# A minibinder for a WXG100 family type VII secretion target from Eubacteriales

Target sequence: MGKMEINPDKLYEASSRLSKLGAAIQQQITTLNEVGKGVEKGWKSSNSILFMEQIDVTKKNMDKLGSVTIDLAGKLQKIAQAAEETEKQNATLFGHGAGVAGGGSSGGGGASWASLN

Starting binder: MKEEKKREKREKKYRKILKEIREELEIILKLLKKLFKKMRKAEKKLEEEDPGDEETQEFILELAKMVMEEERIAREAYKAWKETVRKLKRED

Predicted structure:
Amino acid sequence: MGKMEINPDKLYEASSRLSKLGAAIQQQITTLNEVGKGVEKGWKSSNSILFMEQIDVTKKNMDKLGSVTIDLAGKLQKIAQAAEETEKQNATLFGHGAGVAGGGSSGGGGASWASLN
Amino acid sequence: MKEEKKREKREKKYRKILKEIREELEIILKLLKKLFKKMRKAEKKLEEEDPGDEETQEFILELAKMVMEEERIAREAYKAWKETVRKLKRED
């Protein structure tokens, strides 16, 4: 047990918040469509065309943002789970791994992470 | 042995995921910059053409708040990711 202040809980927290925010962003695309329709109906100038172009680009970027955010949340969760599992194996109170004859239920993943650059 | 090969395969898998996390965080921050720029342009246009349309102005402000919150959370995630990579290297 180190005195590390950083642990998997921060990754889990980020994952949860990003997942919720990604979904909220994608839901707002529907509202953005309604705003665009309202502006298009009420404006009779060339400036409404330019505004609608900005709205269309914004919708496209929001859709991509939401999609990547949700994907990222999943990957953050996977890494948090791996880090948590490695910490449990290193902190075992039993002092013994699973038997080698049992076909390879081995811990010790933490040390093998050293090749990360 | 077979355990060494399994460990190497697991390390390669997690290395790939960690690299993808960095890349996706960079994509998110780039998209957020684009969104801020486009929303500022839309806000200026709306103020010039219809300054009394408070409902549309408020919606654009709410979108800006969501984009700002995403940026804050993404930067926190990036920091947590960096600390995780550093911790894993130190177990060397």

All structures and binding effects described here are computed, and none has been measured.

## Contacts along the two binder helices

Step 1 combines E24→Q and I27→E in the binder's first helix. E24 forms a salt bridge with target K75 and a hydrogen bond to the backbone of target L72, and both binder residues lie against target V68. The variant greatly underperforms the starting design in silico, with no reliable binding arrangement. Losing the charge pair or placing an acid against valine could each be responsible.

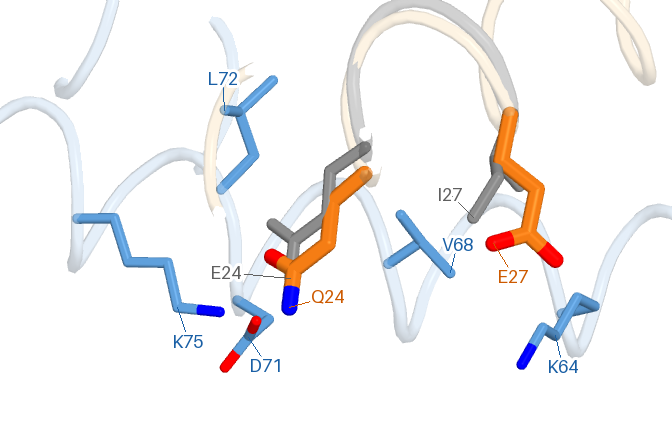
E24→Q and I27→E are overlaid on the earlier pose near target V68, D71 and K75, with old side chains gray, new ones orange and target residues blue. Throughout, dashed lines are the polar contacts of just the one model drawn; the text follows the consensus of the predictions, so the two can differ.

Step 2 makes I27→T and A77→N. Binder I27 rests on target V68, while A77 only grazes target A14, L18 and L76. The pair is predicted to be very harmful, and the binder cannot be placed with confidence. Both edits bring polar groups toward nonpolar surface, a plausible cost that cannot be assigned to either alone.

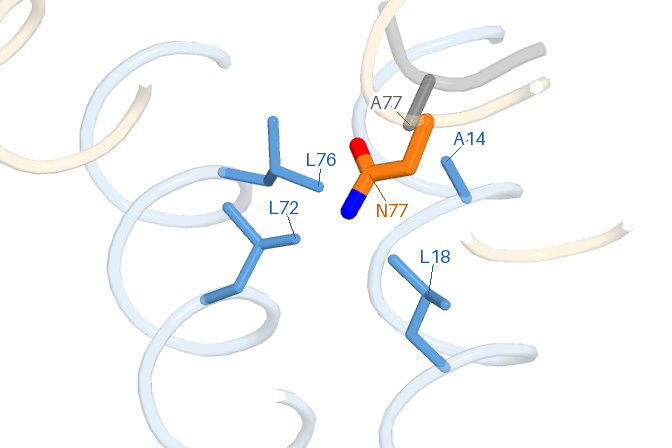
A77→N is overlaid on the earlier pose beside target A14, L18 and L76.

Step 3 introduces L63→F and E83→I in the second helix. Binder L63 sits against target Q28 and M62, and E83 has no consistent partner. The modelled interface deteriorates sharply, leaving no dependable pose. The ring may crowd a space suited to leucine, although E83→I could also contribute.

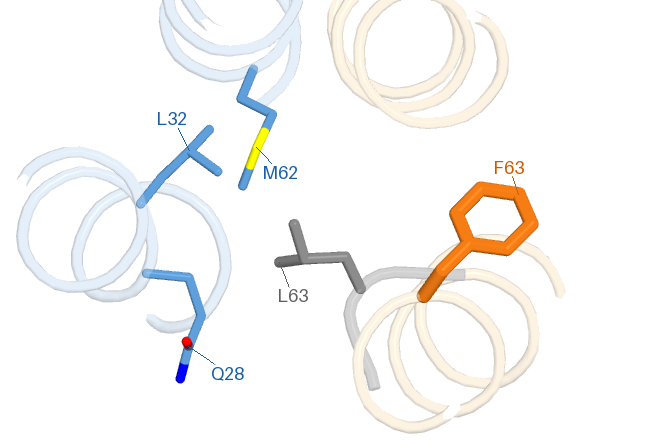
L63→F is overlaid on the earlier pose among target Q28, L32 and M62.

Step 4 tests I28→W, replacing a binder side chain nestled among target L65, V68, T69 and L72. In silico, the variant falls far behind. No convincing complex emerges, probably because the indole is too large for so enclosed a site.

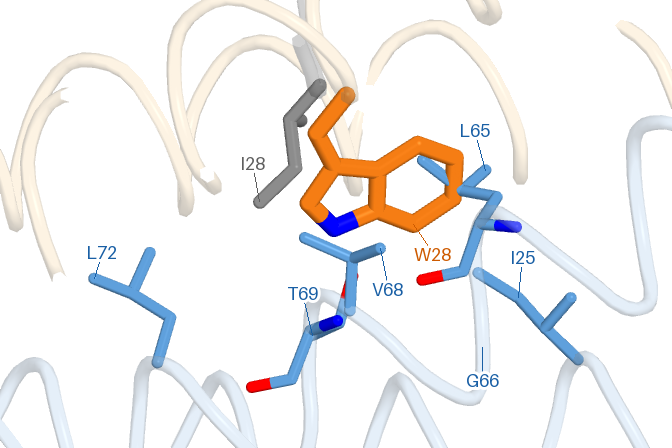
I28→W is overlaid on the earlier pose among target L65, V68, T69 and L72.

Step 5 pairs R7→M with F59→L. Binder R7 only brushes target S112, whereas F59 covers target T31, L32 and V35. The modelled interface deteriorates badly. The binder adopts a different pose, with L59 against target G38 and V39 and M7 lacking a lasting contact. The phenyl ring may help hold the helices in register, but its role is not isolated here.

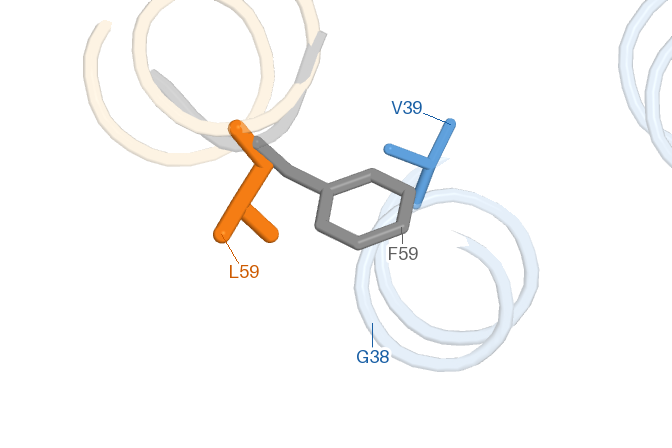
F59→L appears near target G38 and V39, with the old binder overlaid on the new pose.

Step 6 makes E83→R, at a binder position without a regular target contact. The edit is predicted to be strongly harmful, and no trustworthy pose results. The contacts do not explain this. Target K10 lies nearby, so the acid removed here and in step 3 may offer a favorable longer-range attraction.

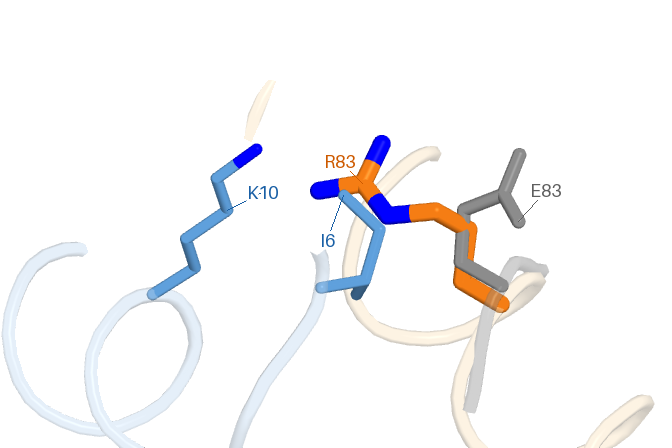
E83→R is overlaid on the earlier pose near target I6 and K10.

## The core around target M62

Step 7 makes L35→I, where the binder's leucine touches target T58, N61, M62 and L65. The variant outperforms the starting design by a wide margin in silico and becomes the best design so far. I35 keeps all those partners except T58, while binder L31 gains target N61 and binder A42 gains target Q54. Branching closer to the backbone may let the helix settle more snugly without sacrificing hydrophobic character.

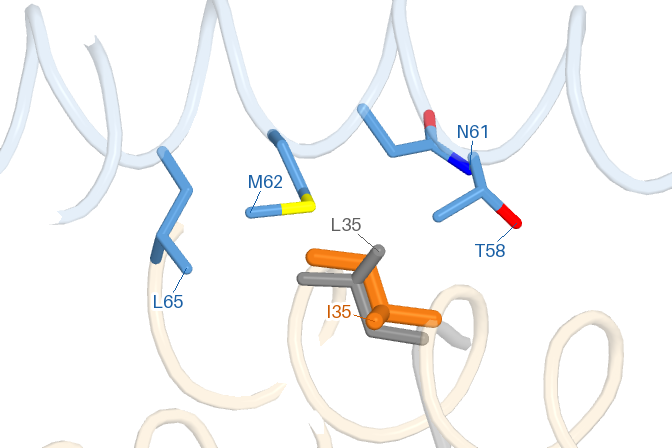
L35→I is shown with target T58, N61, M62 and L65.

Step 8, built on the I35 design, tests L63→N. The binder's leucine now contacts target Q28, L32 and M62. The modelled interface deteriorates substantially. N63 only skims target Q28 and L32, and binder D50 loses target W43. A shorter, polar amide probably fills this largely hydrophobic site poorly.

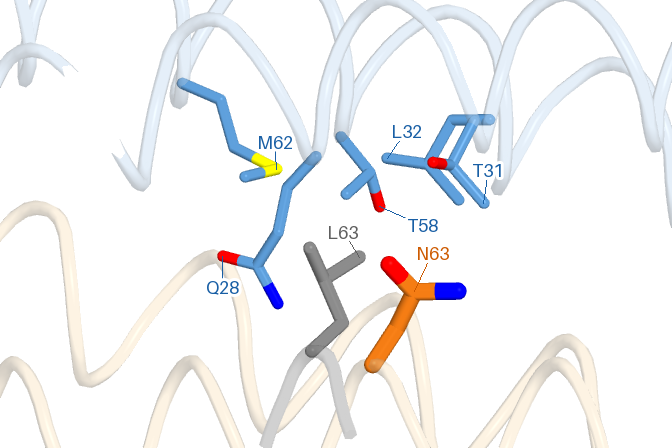
L63→N is shown with target Q28, L32 and M62.

## The connecting loop and the patch near target L18

Step 9 combines K13→R in the first helix with G52→K in the binder's loop; neither original residue holds a target contact. The variant heavily underperforms the best design so far in silico. The new residues also find no partners, but the pose shifts, separating binder E24, D50 and L63 from target D71, W43 and M62, respectively. The effect seems indirect, perhaps because the loop needs glycine's flexibility.

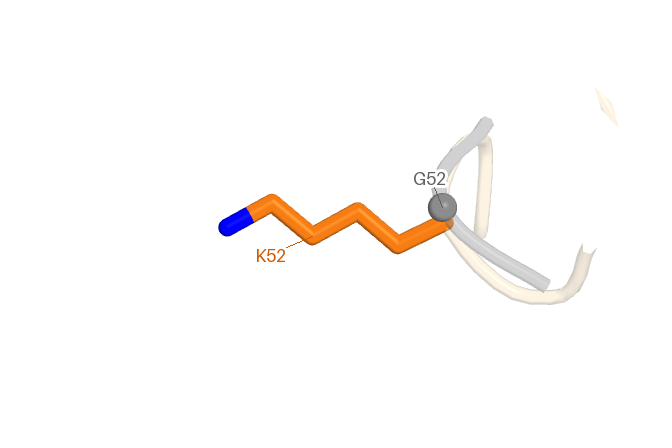
G52→K is shown with the old binder overlaid on the new pose and no target residue close enough to draw.

Step 10 makes I73→E, where the binder's isoleucine lies on target R17 and L18. A large loss in binding is predicted, and the binder's placement becomes uncertain. Although glutamate could in principle pair with the arginine, the site appears to need nonpolar packing more.

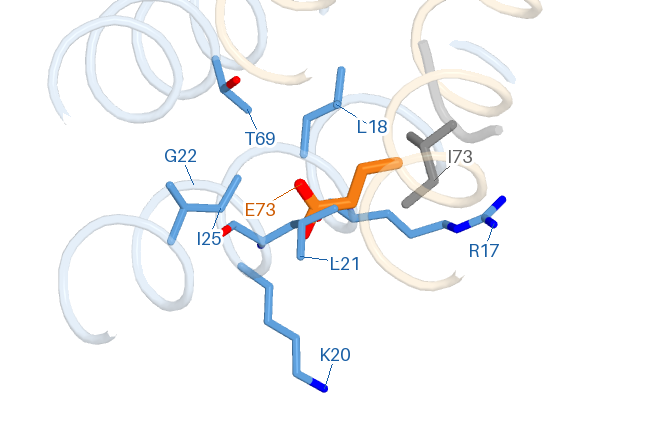
I73→E is overlaid on the earlier pose near target R17, L18 and L21.

Step 11 tries I73→F at the same binder position, again replacing the isoleucine against target R17 and L18. The modelled interface deteriorates severely. The pose shifts and F73 meets target L21 instead. Binder L46 gains target F51, but binder D50, F59 and L63 lose target W43, T31 and Q28, respectively. With step 10, this suggests that the site needs isoleucine's compact shape as well as its hydrophobicity.

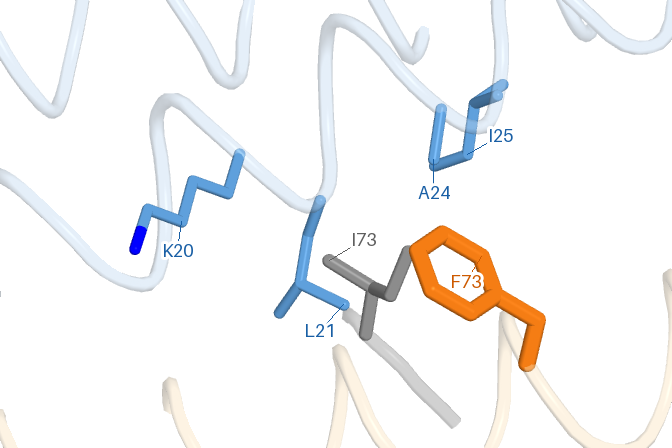
I73→F appears near target L21, A24 and I25, with the old binder overlaid on the new pose.

Step 12 joins K45→M with D53→F. Binder K45 touches target L50, and D53, in the loop, has no stable partner. The modelled interface improves, and both edits are carried forward with I35 as the best design so far.

In a shifted pose, M45 contacts target N47, L50 and F51, while F53 reaches target V39, G42 and W43. Binder K38 gains a hydrogen bond to target Q54, and binder I21 and L46 gain target I79 and F51. Binder A42 and D50 lose target Q54 and W43. Exchanging charges for hydrophobic groups probably covers this aromatic patch better, though neither edit can be credited separately.

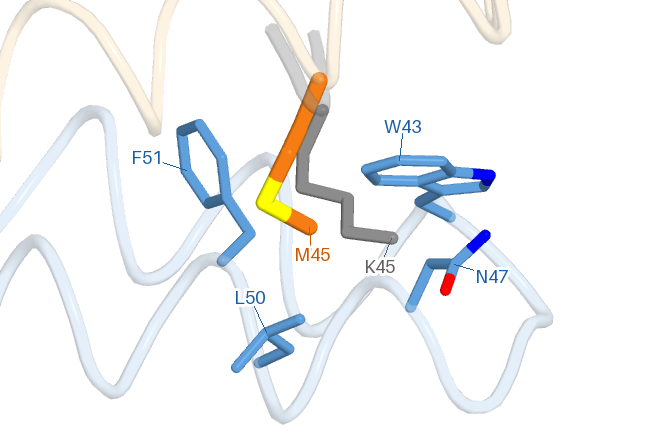
K45→M is shown with target W43, N47, L50 and F51.

## Helix contacts and their margins

Step 13 makes K87→Q. The binder's lysine lies along target E5 and I6 and donates a hydrogen bond to the E5 backbone. The edit is predicted to be harmless, but offers no clear gain and is not kept. Q87 touches target M4 and I6 without that bond, and binder I21 loses target I79. This peripheral site seems to accept either long polar side chain.

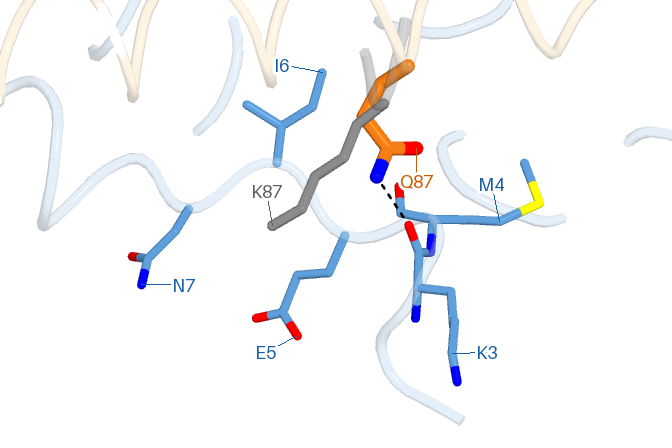
K87→Q is shown beside target M4, E5 and I6.

Step 14 combines E3→P and M66→K. Binder E3 has no persistent contact, whereas M66 spans target L21, A24, I25 and Q28. The variant underperforms markedly in silico. P3 stays unpartnered, K66 retains only a glancing contact with target Q28, and binder I21, M45 and P51 lose target I79, N47 and W43, respectively. A charge on this hydrophobic patch is the likelier cause, although proline may also disturb the start of the helix.

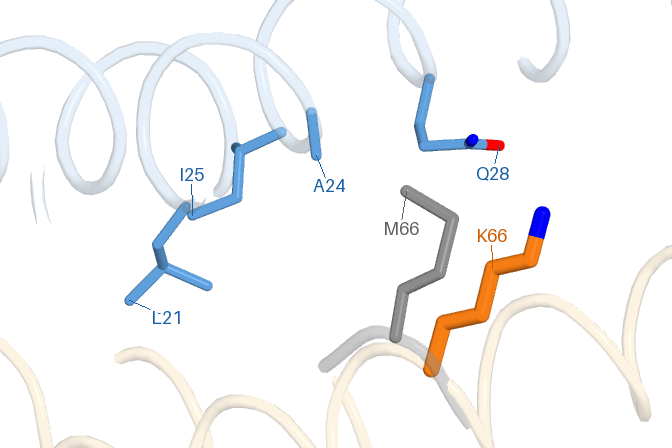
M66→K is shown with target L21, A24, I25 and Q28.

Step 15 tests E24→N. The binder's glutamate touches target V68, D71 and L72 and pairs with target K75, despite the like charge of D71. The edit is predicted to be harmful. N24 keeps target V68 and L72 and hydrogen-bonds to D71, but loses the salt bridge and the bond to the L72 backbone. Binder I17 gains target K78, while binder L88 loses target I6. Consistent with step 1, the charge pair appears to outweigh any relief from repulsion.

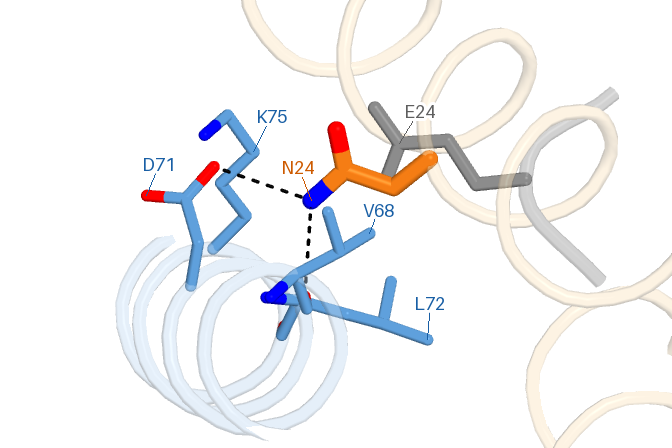
E24→N is shown with target V68, D71, L72 and K75.

Step 16 makes E20→F and A42→H. Binder E20 forms another salt bridge with target K75, and A42 sits against target F51. The modelled interface deteriorates drastically, with no credible pose. The lost charge pair, crowding by histidine, or both could account for this.

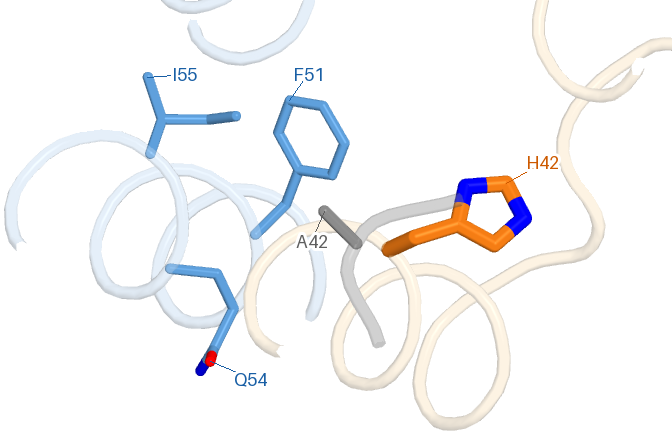
A42→H is overlaid on the earlier pose near target F51, Q54 and I55.

Step 17 makes F59→W, enlarging the binder ring that lies on target Q28, T31, L32 and V35. The variant underperforms in silico. W59 hydrogen-bonds to target Q28 and keeps the other partners, but binder I60 and L63 lose target F51 and L32. The larger ring may hold its neighbors away from the surface; with step 5, this points to phenylalanine as the better fit.

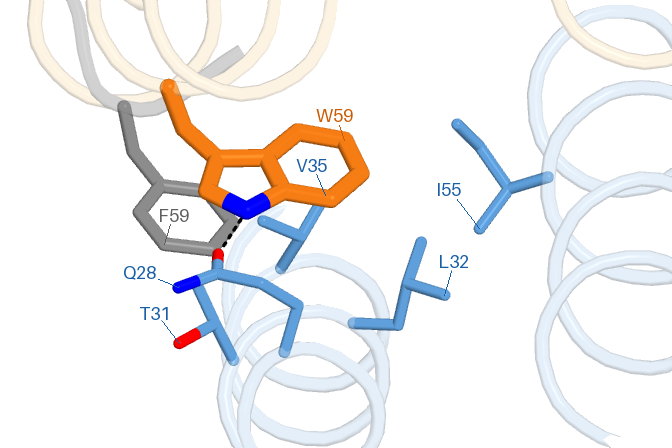
F59→W is shown with target Q28, T31, L32 and V35.

Step 18 tests L32→F, where the binder's leucine contacts target L65. Predicted binding weakens. F32 keeps that contact, but binder M66 and E70 lose target L21 and L18. The added bulk may nudge the second helix out of place.

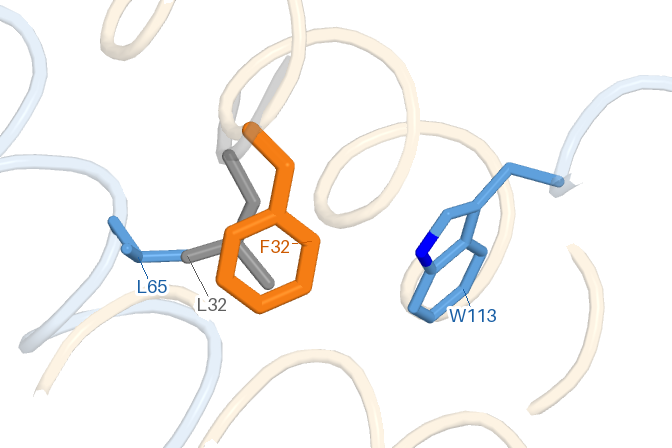
L32→F appears near target L65 and W113, with the old binder overlaid on the new pose.

Step 19 applies K13→R and G52→K to the design containing M45 and F53, where binder K13 and G52 still lack target partners. The pair is predicted to be harmful, though less so than in step 9. Neither new residue engages the target, the pose shifts, and binder P51 loses target W43 while binder M66 and E70 lose target L21. An altered loop shape is again a possible, unproven cause.

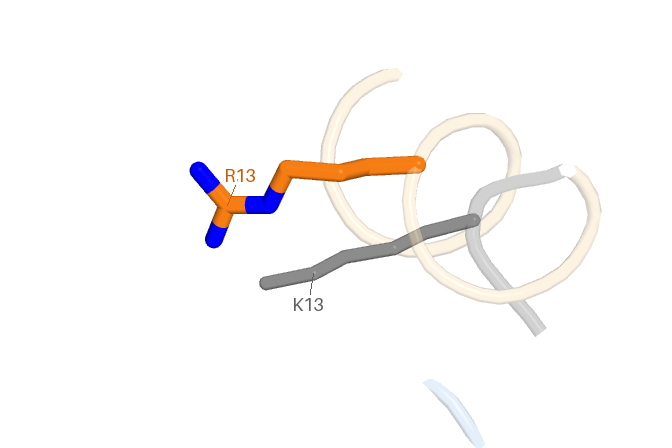
K13→R is shown with no target residue close enough to draw.

## The interface as a whole

The best design overall comes from step 12 and carries L35→I, K45→M and D53→F. It far outperforms the starting design in silico, and its interface is predicted with confidence.

Final binder: MKEEKKREKREKKYRKILKEIREELEIILKLLKKIFKKMRKAEKMLEEEDPGFEETQEFILELAKMVMEEERIAREAYKAWKETVRKLKRED

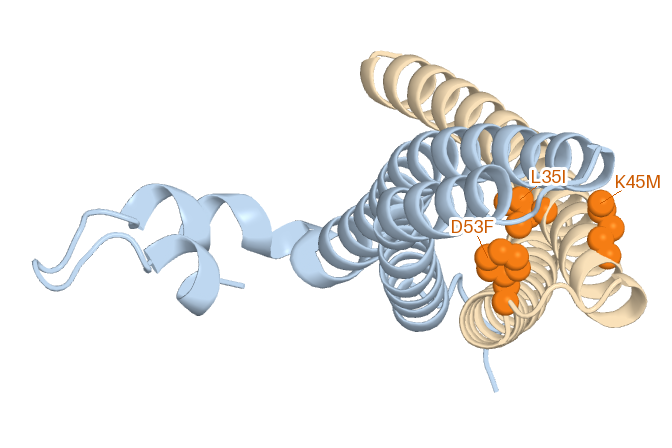
The whole complex shows the target in pale blue, the binder in pale orange and the side chains that differ from the start as orange spheres.

The predictions favor closely fitted hydrophobic side chains along both binder helices. On the first, these are I28, L32 and I35, facing the target stretch from N61 to L72. On the second, F59, L63, M66 and I73 follow the target surface from V35 back to R17. Near the loop, M45 and F53 are favored as a pair over the patch around target W43 and F51.

At the margins, the predictions favor glutamate at binder position 24 for target K75, and keeping E83 for reasons the contacts leave unclear. Support for binder E20, I27, A42, G52 and M66 comes only from combined edits, while position 87 accepts lysine or glutamine. The models disfavor larger aromatic groups at binder positions 28, 32, 59 and 73, and polar or charged replacements in the hydrophobic core. A new hydrogen bond, as with binder N24 or W59, is not predicted to repay the loss of a salt bridge or of neighboring packing.